Mutations in a minibinder against a PF06252 family protein

The target is a PF06252 family protein from Selenomonas, or possibly one domain of it.

Target sequence: MWKAQKISPKQIALLHVAKRELGLDDGNYRAVLSLYGGAESAKDVTQAGFSRLMKYLARIGFKAPAFTGRPKRQHDAGALIGPWQTSKIESLYTALGIDTAGQQKLCKRVIKKAWPQTRGEANKMIECLKAMARRAAP

Starting binder sequence: NKYKEKLVKFLLNKYDMYKAKYIELKAEIKKSKSKSDKEFLRARARNYGYHMKDFAELILETKSLQ

Computed backbone of the complex, before any changes:
């Protein structure tokens, strides 16, 4: 795939999803597109610009869907926990009503640490907490 | 330029949010009487410190763009 080619309608839609989910107003969205995408609007972003944009958006908290067609190798399980994972774990603990003592016990049982440090450890905690949430749902 | 300034303000807001959580956890560590509770709170604080550092780096990167 030639990296100078303009992005597809599906990729444009994904950028709009990222804008909405991250709470970027129009000015910030245009700033991100210009500085990292090299374009003034989503329709003018190249494939190379899209790659830079997706890396940047992930750093500031966007979880891109797997169907973006991008390899997942840059999300190495040994890499440090990301902002989306931190937010997800905190929200699941809150939703389940698990207090500090319970969080500590559960985390040590699942990953042998008091708190997840890597993306792999965070994913294990997220899957465990999601399973608990499913069992607790009416 | 205008784009840099707008994006730096957005990133600073994120940085300040992580800093506030970090400070809150540091206060909780001081109040804690349990060694295992301190260990837990320190691990959480370290995570928010990582996010602070990452956003500080993003701010510097943004200011250095042409």
């Amino acid at each position: 795939m030639w990296k100078a080619q303009k992005i597809s309608p599906k990729q444009i839609a994904l950028l709009h999803v990222a804008k909405r989910e991250l709470g970027l107003d129009d000015g910030n969205y245009r700033a991100v597109l210009s500085l990292y995408g090299g374009a003034e609007s989503a329709k003018d972003v190249t494939q190379a610009g899209f790659s830079r944009l997706m890396k940047y958006l992930a750093r500031i908290g966007f979880k891109a869907p797997a169907f973006t067609g991008r390899p997942k190798r840059q999300h190495d399980a040994g890499a440090l926990i990301g902002p989306w994972q931190t937010s997800k774990i905190e929200s699941l603990y809150t939703a389940l009503g698990i207090d500090t003592a319970g969080q500590q016990k559960l985390c040590k049982r699942v990953i042998k640490k008091a708190w997840p440090q890597t993306r792999g450890e965070a994913n294990k905690m997220i899957e465990c907490l999601k399973a608990m949430a499913r069992r607790a749902a009416p | 330029n205008k784009y840099k300034e707008k994006l730096v303000k957005f990133l600073l807001n994120k940085y300040d949010m992580y800093k506030a959580k970090y400070i809150e956890l540091k206060a909780e560590i001081k109040k804690s009487k349990s060694k295992s509770d301190k260990e837990f709170l320190r691990a959480r604080a370290r995570n928010y410190g990582y996010h602070m550092k990452d956003f500080a780096e993003l701010i510097l990167e943004t200011k250095s763009l042409q």

Every structure and outcome here comes from computation, and none from an assay.

The first step puts leucine in place of the binder's Ser36, histidine in place of Tyr50, phenylalanine in place of His51 and tyrosine in place of Leu58. On the target, Ser36 hydrogen-bonds to Gln104, Tyr50 touches Leu80, His51 covers Gly82 and Pro83 and bonds to Thr86, and Leu58 meets Tyr56 and Arg59. The predicted result is a gain in binding, and this variant becomes the working design. Phe51 spans the target's Ile81, Gly82, Pro83 and Thr86, Tyr58 lies against Arg59 and Ile60, His50 keeps Leu80, and Leu36 grazes Gln104 and Lys108. A nonpolar ring plausibly suits the glycine and proline surface, though no mutation can be credited alone.

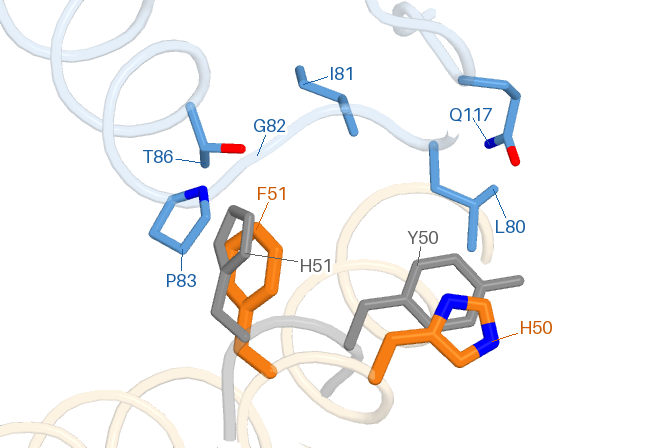
Phenylalanine for His51 and histidine for Tyr50 near the target's Leu80 to Pro83 and Thr86, with old side chains gray, new ones orange and target residues blue. Here and below, any dashes link polar atoms that lie close in one sampled model; the text follows the consensus of the predictions, so the two can differ.

Next come arginine in place of the binder's Tyr3, methionine in place of Phe40, histidine in place of Arg46 and leucine in place of Phe55. On the target, Tyr3 touches Ala31, Ser34 and Leu35, Phe40 touches Thr100, Gln104, Ala114 and Trp115, and Phe55 touches Ile60; Arg46 has no lasting partner. With these mutations, the binder is predicted to hold the target about as firmly, so the working design stays. Arg3 forms a salt bridge with the target's Glu40, while Met40 and Leu55 preserve the old nonpolar contacts. These may offset losses elsewhere, including the bond from the binder's Asn47 to the target's Thr86.

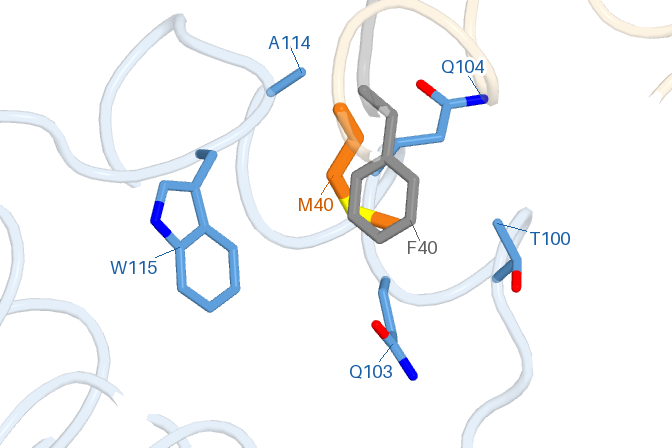
Methionine for Phe40 beside the target's Thr100, Gln103, Gln104, Ala114 and Trp115.

The following step places phenylalanine at the binder's Tyr3, glutamate at Lys4, tyrosine at Phe10 and arginine at Phe51. Tyr3 and, faintly, Lys4 reach the target's Leu35, Phe10 meets its Leu24 and Asn28, and Phe51 covers its Pro83 patch. As a result, predicted affinity decreases sharply, and the variant is dropped. It cannot be placed reliably on the target. A charge against the largely nonpolar Pro83 patch is a plausible cause, but is not isolated.

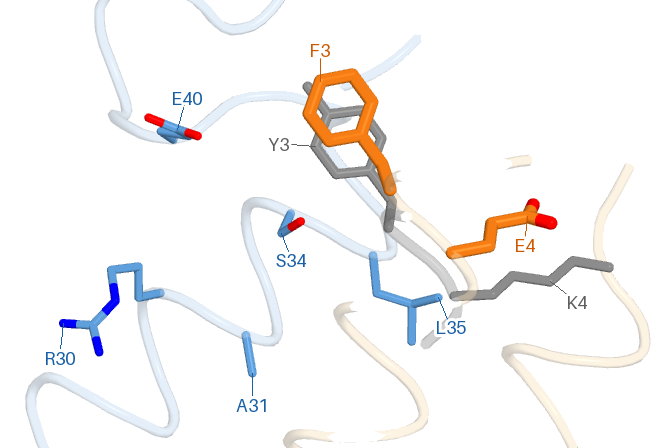
Phenylalanine for Tyr3 and glutamate for Lys4 near the target's Ala31, Ser34, Leu35 and Glu40.

Aspartate then goes in place of the binder's Tyr3, whose ring rests on the target's Ala31, Ser34 and Leu35. Under this mutation, computed affinity hardly moves, and tyrosine stays. Asp3 keeps the target's Ala31 and hydrogen-bonds to Ser34, suggesting that a polar contact can stand in for the ring.

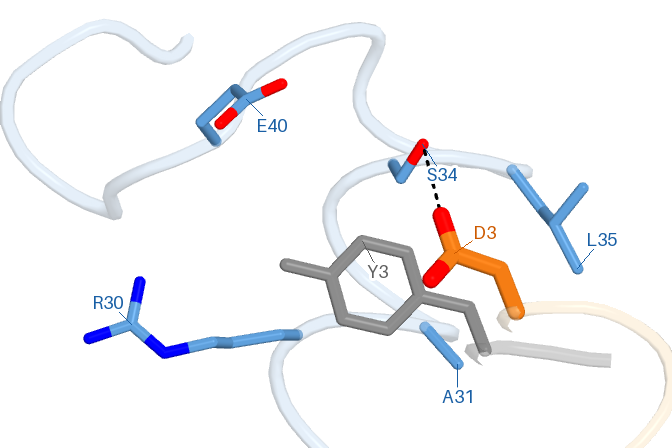
Aspartate for Tyr3 beside the target's Ala31, Ser34 and Leu35.

Isolated in the next step is isoleucine in place of the binder's Lys6, which skims the target's Gly27, Asn28 and Ala31. The complex is expected to form about as readily, and lysine stays. Ile6 settles against the target's Asn28 and Ala31, but this small contact apparently adds little.

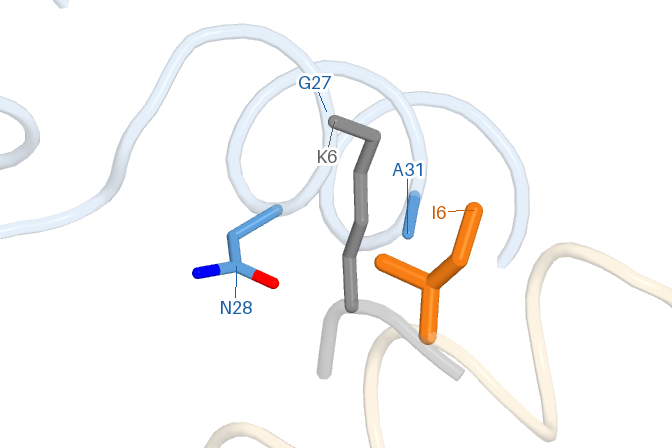
Isoleucine for Lys6 beside the target's Gly27, Asn28 and Ala31.

The binder next receives methionine in place of Leu7, valine in place of Leu36, and arginine in place of both Phe40 and Phe55. On the target, Leu7 touches Val32 and Tyr56, Leu36 grazes Gln104 and Lys108, Phe40 lies between Thr100 and Trp115, and Phe55 meets Ile60. The prediction is a loss in binding, and the mutations are discarded. Met7 and Val36 keep the old partners. Arg40 bonds to the target's Gln103 but gives up Thr100 and Gln104, and Arg55 only brushes Ile60 and Pro83. Trading nonpolar rings for charges is the likely cost.

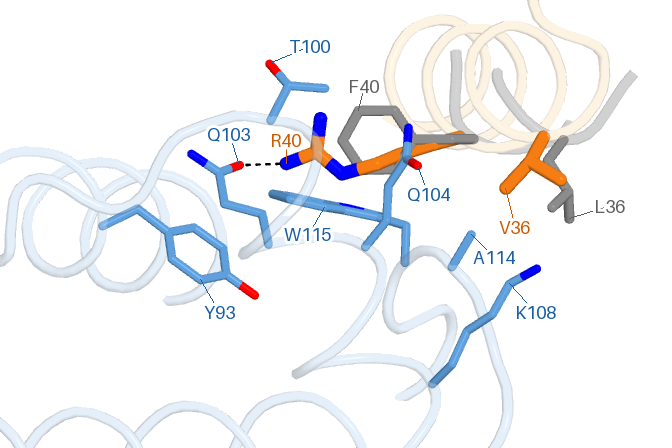
Arginine for Phe40 and valine for Leu36 near the target's Gln103, Gln104, Lys108 and Trp115.

Leucine then goes in place of the binder's Asn1, which lightly touches the target's Leu35. With it, the modelled binder holds the target about as firmly, and asparagine stays. Leu1 finds no lasting partner, as might be expected at a loose chain end.

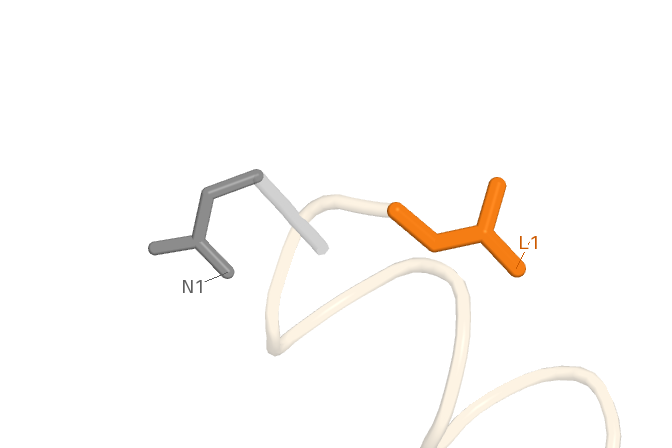
Leucine for Asn1, with the old binder laid onto the new pose and no target residue near enough to draw.

Another step brings asparagine in place of the binder's Lys6, glutamine in place of Phe40, glutamate in place of Phe51 and arginine in place of Glu61. On the target, Lys6 skims Asn28, the two rings cover Trp115 and Pro83 respectively, and Glu61 forms a salt bridge with Arg59. Predicted affinity decreases steeply as a result, and the working design stands. No dependable arrangement of the complex emerges. Two nonpolar contacts turn polar and a salt bridge becomes a pair of like charges, any of which could contribute.

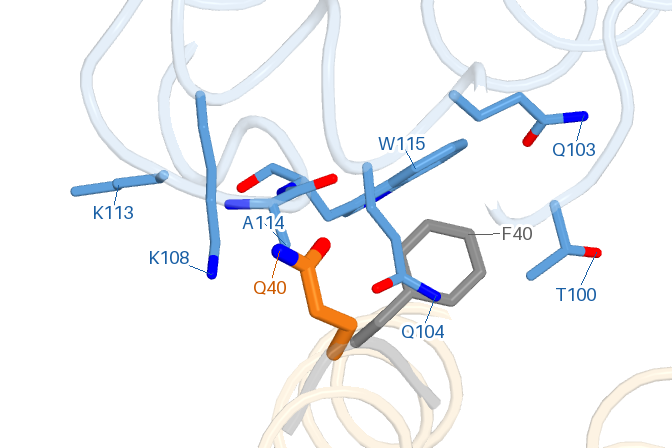
Glutamine for Phe40, laid onto the earlier design's pose, near the target's Thr100, Gln104 and Trp115.

Isoleucine next goes in place of the binder's His50, which rests against the target's Leu80. Under this mutation, computed affinity moves downward, so histidine stays. Ile50 makes only glancing contact with the target's Leu80, and the binder's Leu7 loses the target's Val32. A flat ring may reach Leu80 better than a short branched chain does.

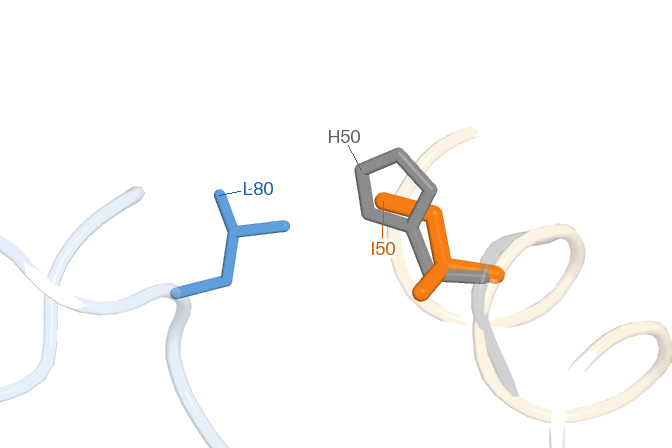
Isoleucine for His50 beside the target's Leu80.

The binder's Asn1, in light contact with the target's Leu35, is then exchanged for alanine. The complex is predicted to form about as readily, and the mutation is not kept. Like leucine, alanine makes no steady contact here, so the position seems to matter little.

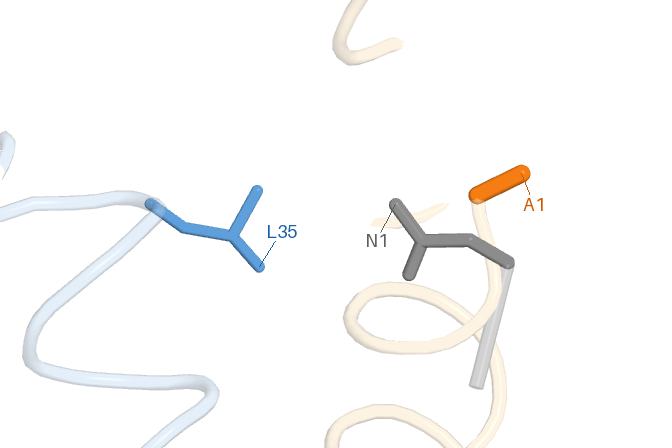
Alanine for Asn1 near the target's Leu35.

The next step combines aspartate in place of the binder's Tyr3, proline in place of Phe51, glutamate in place of Asp54 and histidine in place of Tyr58. On the target, Tyr3 touches Ala31, Ser34 and Leu35, Phe51 the Pro83 patch, and Tyr58 Arg59 and Ile60; Asp54 has no steady partner. The computed verdict is a large loss in binding, and the variant is set aside. Its position on the target is uncertain. Since Asp3 is tolerated alone, suspicion falls on the others, especially Pro51, which removes a ring and can disrupt the helix.

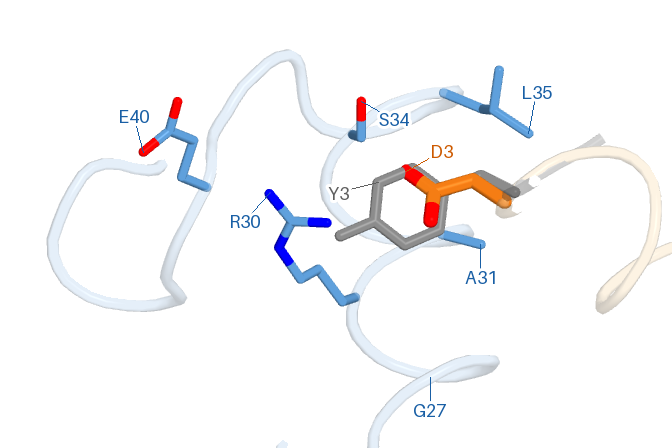
Aspartate for Tyr3 near the target's Arg30, Ala31, Ser34 and Leu35.

Tyrosine then goes in place of the binder's Phe40, which sits among the target's Thr100, Gln104, Ala114 and Trp115. With it, the binder is predicted to hold the target more firmly, and this becomes the working design. Tyr40 keeps all these contacts and adds a hydrogen bond to the target's Gln103. Arginine reached Gln103 too but surrendered other contacts, so the advantage probably lies in adding the bond while keeping the ring.

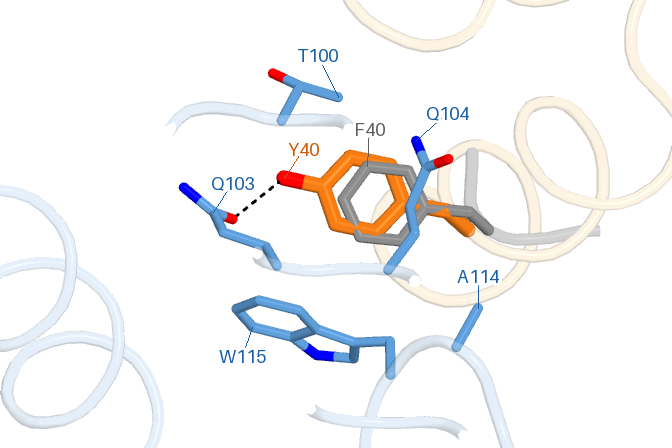
Tyrosine for Phe40 among the target's Thr100, Gln103, Gln104, Ala114 and Trp115.

Next are phenylalanine in place of the binder's Tyr3, valine in place of Leu7, and alanine in place of both Lys6 and Phe51. On the target, Tyr3 now hydrogen-bonds to Glu40, Lys6 touches Gly27, Leu7 meets Val32 and Leu35, and Phe51 covers Gly82, Pro83 and Thr86. As a result, expected affinity decreases greatly, and none is kept. The binder has no trustworthy placement. Every side chain shrinks, and the loss of the Phe51 ring once more accompanies a collapse, though never as the only change.

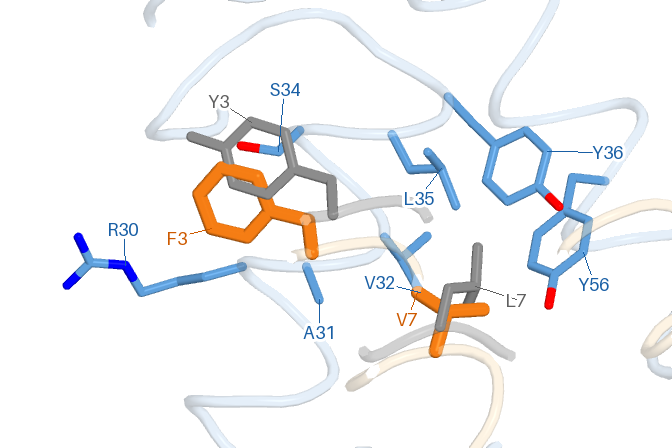
Phenylalanine for Tyr3 and valine for Leu7 near the target's Ala31, Val32, Ser34 and Leu35.

The binder then takes glutamate in place of Tyr3, proline in place of Lys6, isoleucine in place of Leu36 and histidine in place of Asn47. On the target, Tyr3 spans Arg30 to Glu40, Lys6 touches Gly27, Leu36 meets Gln104 and Lys108, and Asn47 bonds to Thr86. Under these mutations, predicted affinity moves far downward, and the working design stands. Glu3 makes only a bond to the target's Ser34, Pro6 touches Gly27 and Asn28, Ile36 grazes Gln104, and His47 leaves Thr86 for Ile81 and Trp115. Proline may strain the first helix, adding to the cost of the lost contacts.

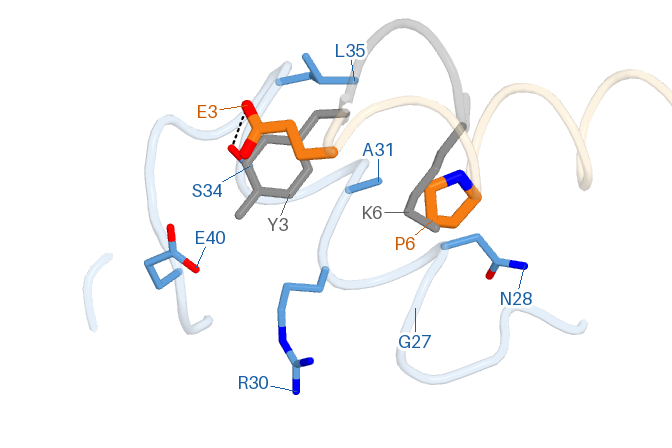
Glutamate for Tyr3 and proline for Lys6 near the target's Gly27, Asn28, Ser34 and Glu40.

The following step has isoleucine in place of the binder's Ala43, arginine in place of Tyr48, aspartate in place of Tyr58 and tyrosine in place of Thr62. On the target, Ala43 touches Trp115, Tyr48 bonds to Glu90, Tyr58 lies on Arg59 and Ile60, and Thr62 brushes Tyr36. The complex is expected to form much less readily, and the variant is dropped. Yet Arg48 and Asp58 make salt bridges with the target's Glu90 and Arg59, Ile43 reaches Trp115 and Gln117, and Tyr62 meets Leu35. Exposed charge pairs may repay little for the lost rings, although the contacts do not settle the cause.

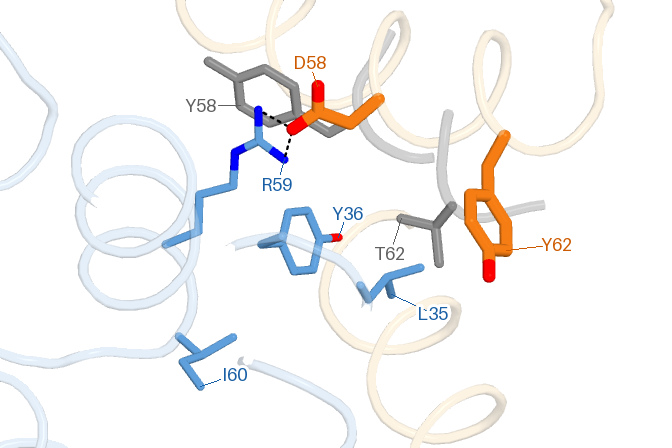
Aspartate for Tyr58 and tyrosine for Thr62 near the target's Leu35, Tyr36, Arg59 and Ile60.

Tyrosine next goes in place of the binder's Leu11, which lightly touches the target's Tyr56 and Ile60. The predicted effect on binding is a loss, so leucine stays. Tyr11 meets and hydrogen-bonds to the target's Tyr56, but the binder's Asn47 and Glu61 lose their bonds to the target's Thr86 and Tyr36. The larger side chain may nudge the binder out of position.

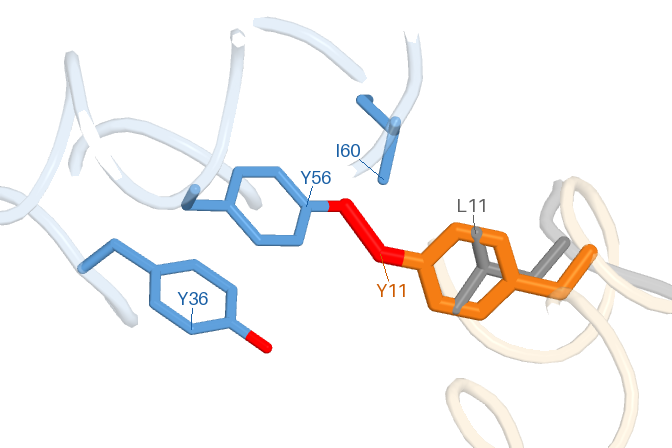
Tyrosine for Leu11 beside the target's Tyr36, Tyr56 and Ile60.

Another step puts phenylalanine in place of both Leu11 and Tyr58 of the binder, methionine in place of Leu36 and histidine in place of Phe55. On the target, Leu11 grazes Tyr56 and Ile60, Tyr58 touches Arg59 and Ile60, Leu36 meets Gln104 and Lys108, and Phe55 rests on Ile60. With these, the modelled binder holds the target less firmly, and none is kept. Met36 and Phe58 retain their partners and Phe11 reaches the target's Ile60, but His55 loses it. That loss, or a ring again at position 11, could be responsible.

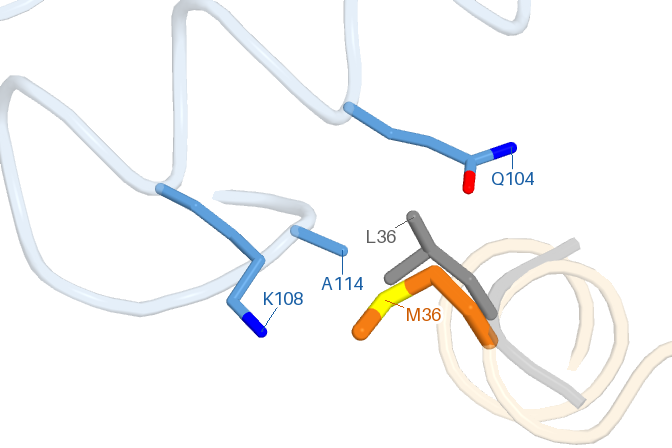
Methionine for Leu36 beside the target's Gln104, Lys108 and Ala114.

Glutamate then goes in place of the binder's Asp37, which touches and hydrogen-bonds to the target's Gln104. Predicted affinity roughly holds, and aspartate stays. Glu37 keeps the contact without the bond, which therefore seems dispensable.

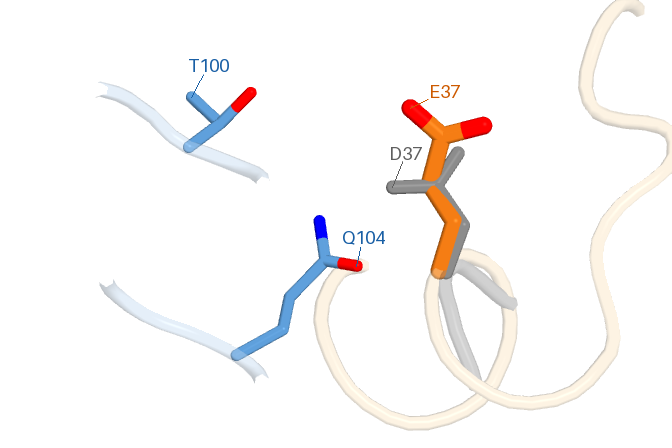
Glutamate for Asp37 near the target's Thr100 and Gln104.

Leucine goes in place of the binder's Asn47, the hydrogen-bond partner of the target's Thr86. Under this mutation, computed affinity moves downward, and asparagine stays. Leu47 turns to the target's Leu80 and Ile81, and the binder's Ala43 loses the target's Trp115. A small polar residue seems to fit better, though the Thr86 bond may not be the whole reason, since it lapsed in the second step without a net loss.

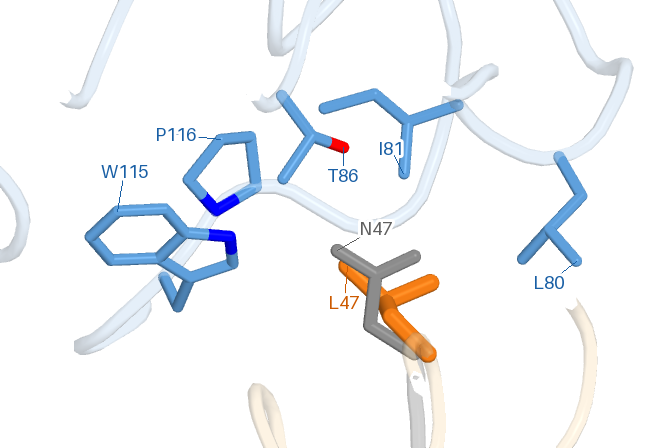
Leucine for Asn47 among the target's Leu80, Ile81, Thr86 and Trp115.

The best design overall carries Leu36, Tyr40, His50, Phe51 and Tyr58 as its changes from the start. It is predicted to bind far better than the starting binder, with a confidently modelled interface.

Final binder sequence: NKYKEKLVKFLLNKYDMYKAKYIELKAEIKKSKSKLDKEYLRARARNYGHFMKDFAEYILETKSLQ

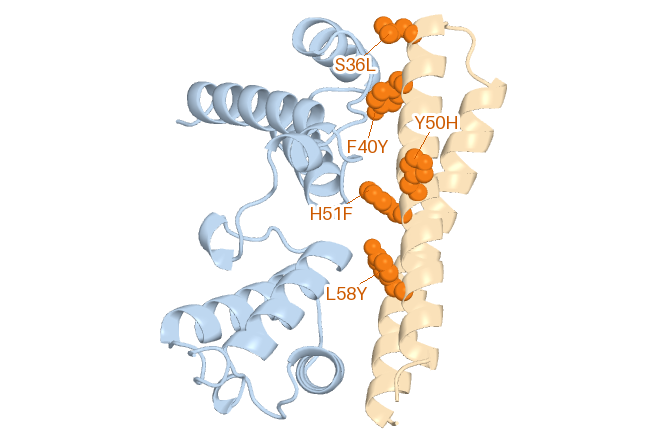
The final complex, with the target pale blue, the binder pale orange and side chains that differ from the start as orange spheres.

Against this target, the predictions favor rings along the binder's second helix. Position 40 does best with tyrosine, which lies against the target's Trp115 and bonds to Gln103. Phenylalanine at 51 covers the target's Gly82, Pro83 and Thr86, histidine at 50 meets Leu80, and a nonpolar residue at 55 and tyrosine at 58 meet Ile60. Asparagine is preferred to leucine at 47. The binder's Arg44 and Glu61 pair with the target's Glu90 and Arg59, though neither is tested alone. On the first helix, Leu7 and Phe10 supply nonpolar contacts and leucine is favored over a ring at 11, while positions 1, 3 and 6, like 37 on the second helix, tolerate some change. The predictions argue against replacing Phe51, putting proline in either helix, and exchanging the second helix's rings for charges, although those warnings rest on mutations made in combination.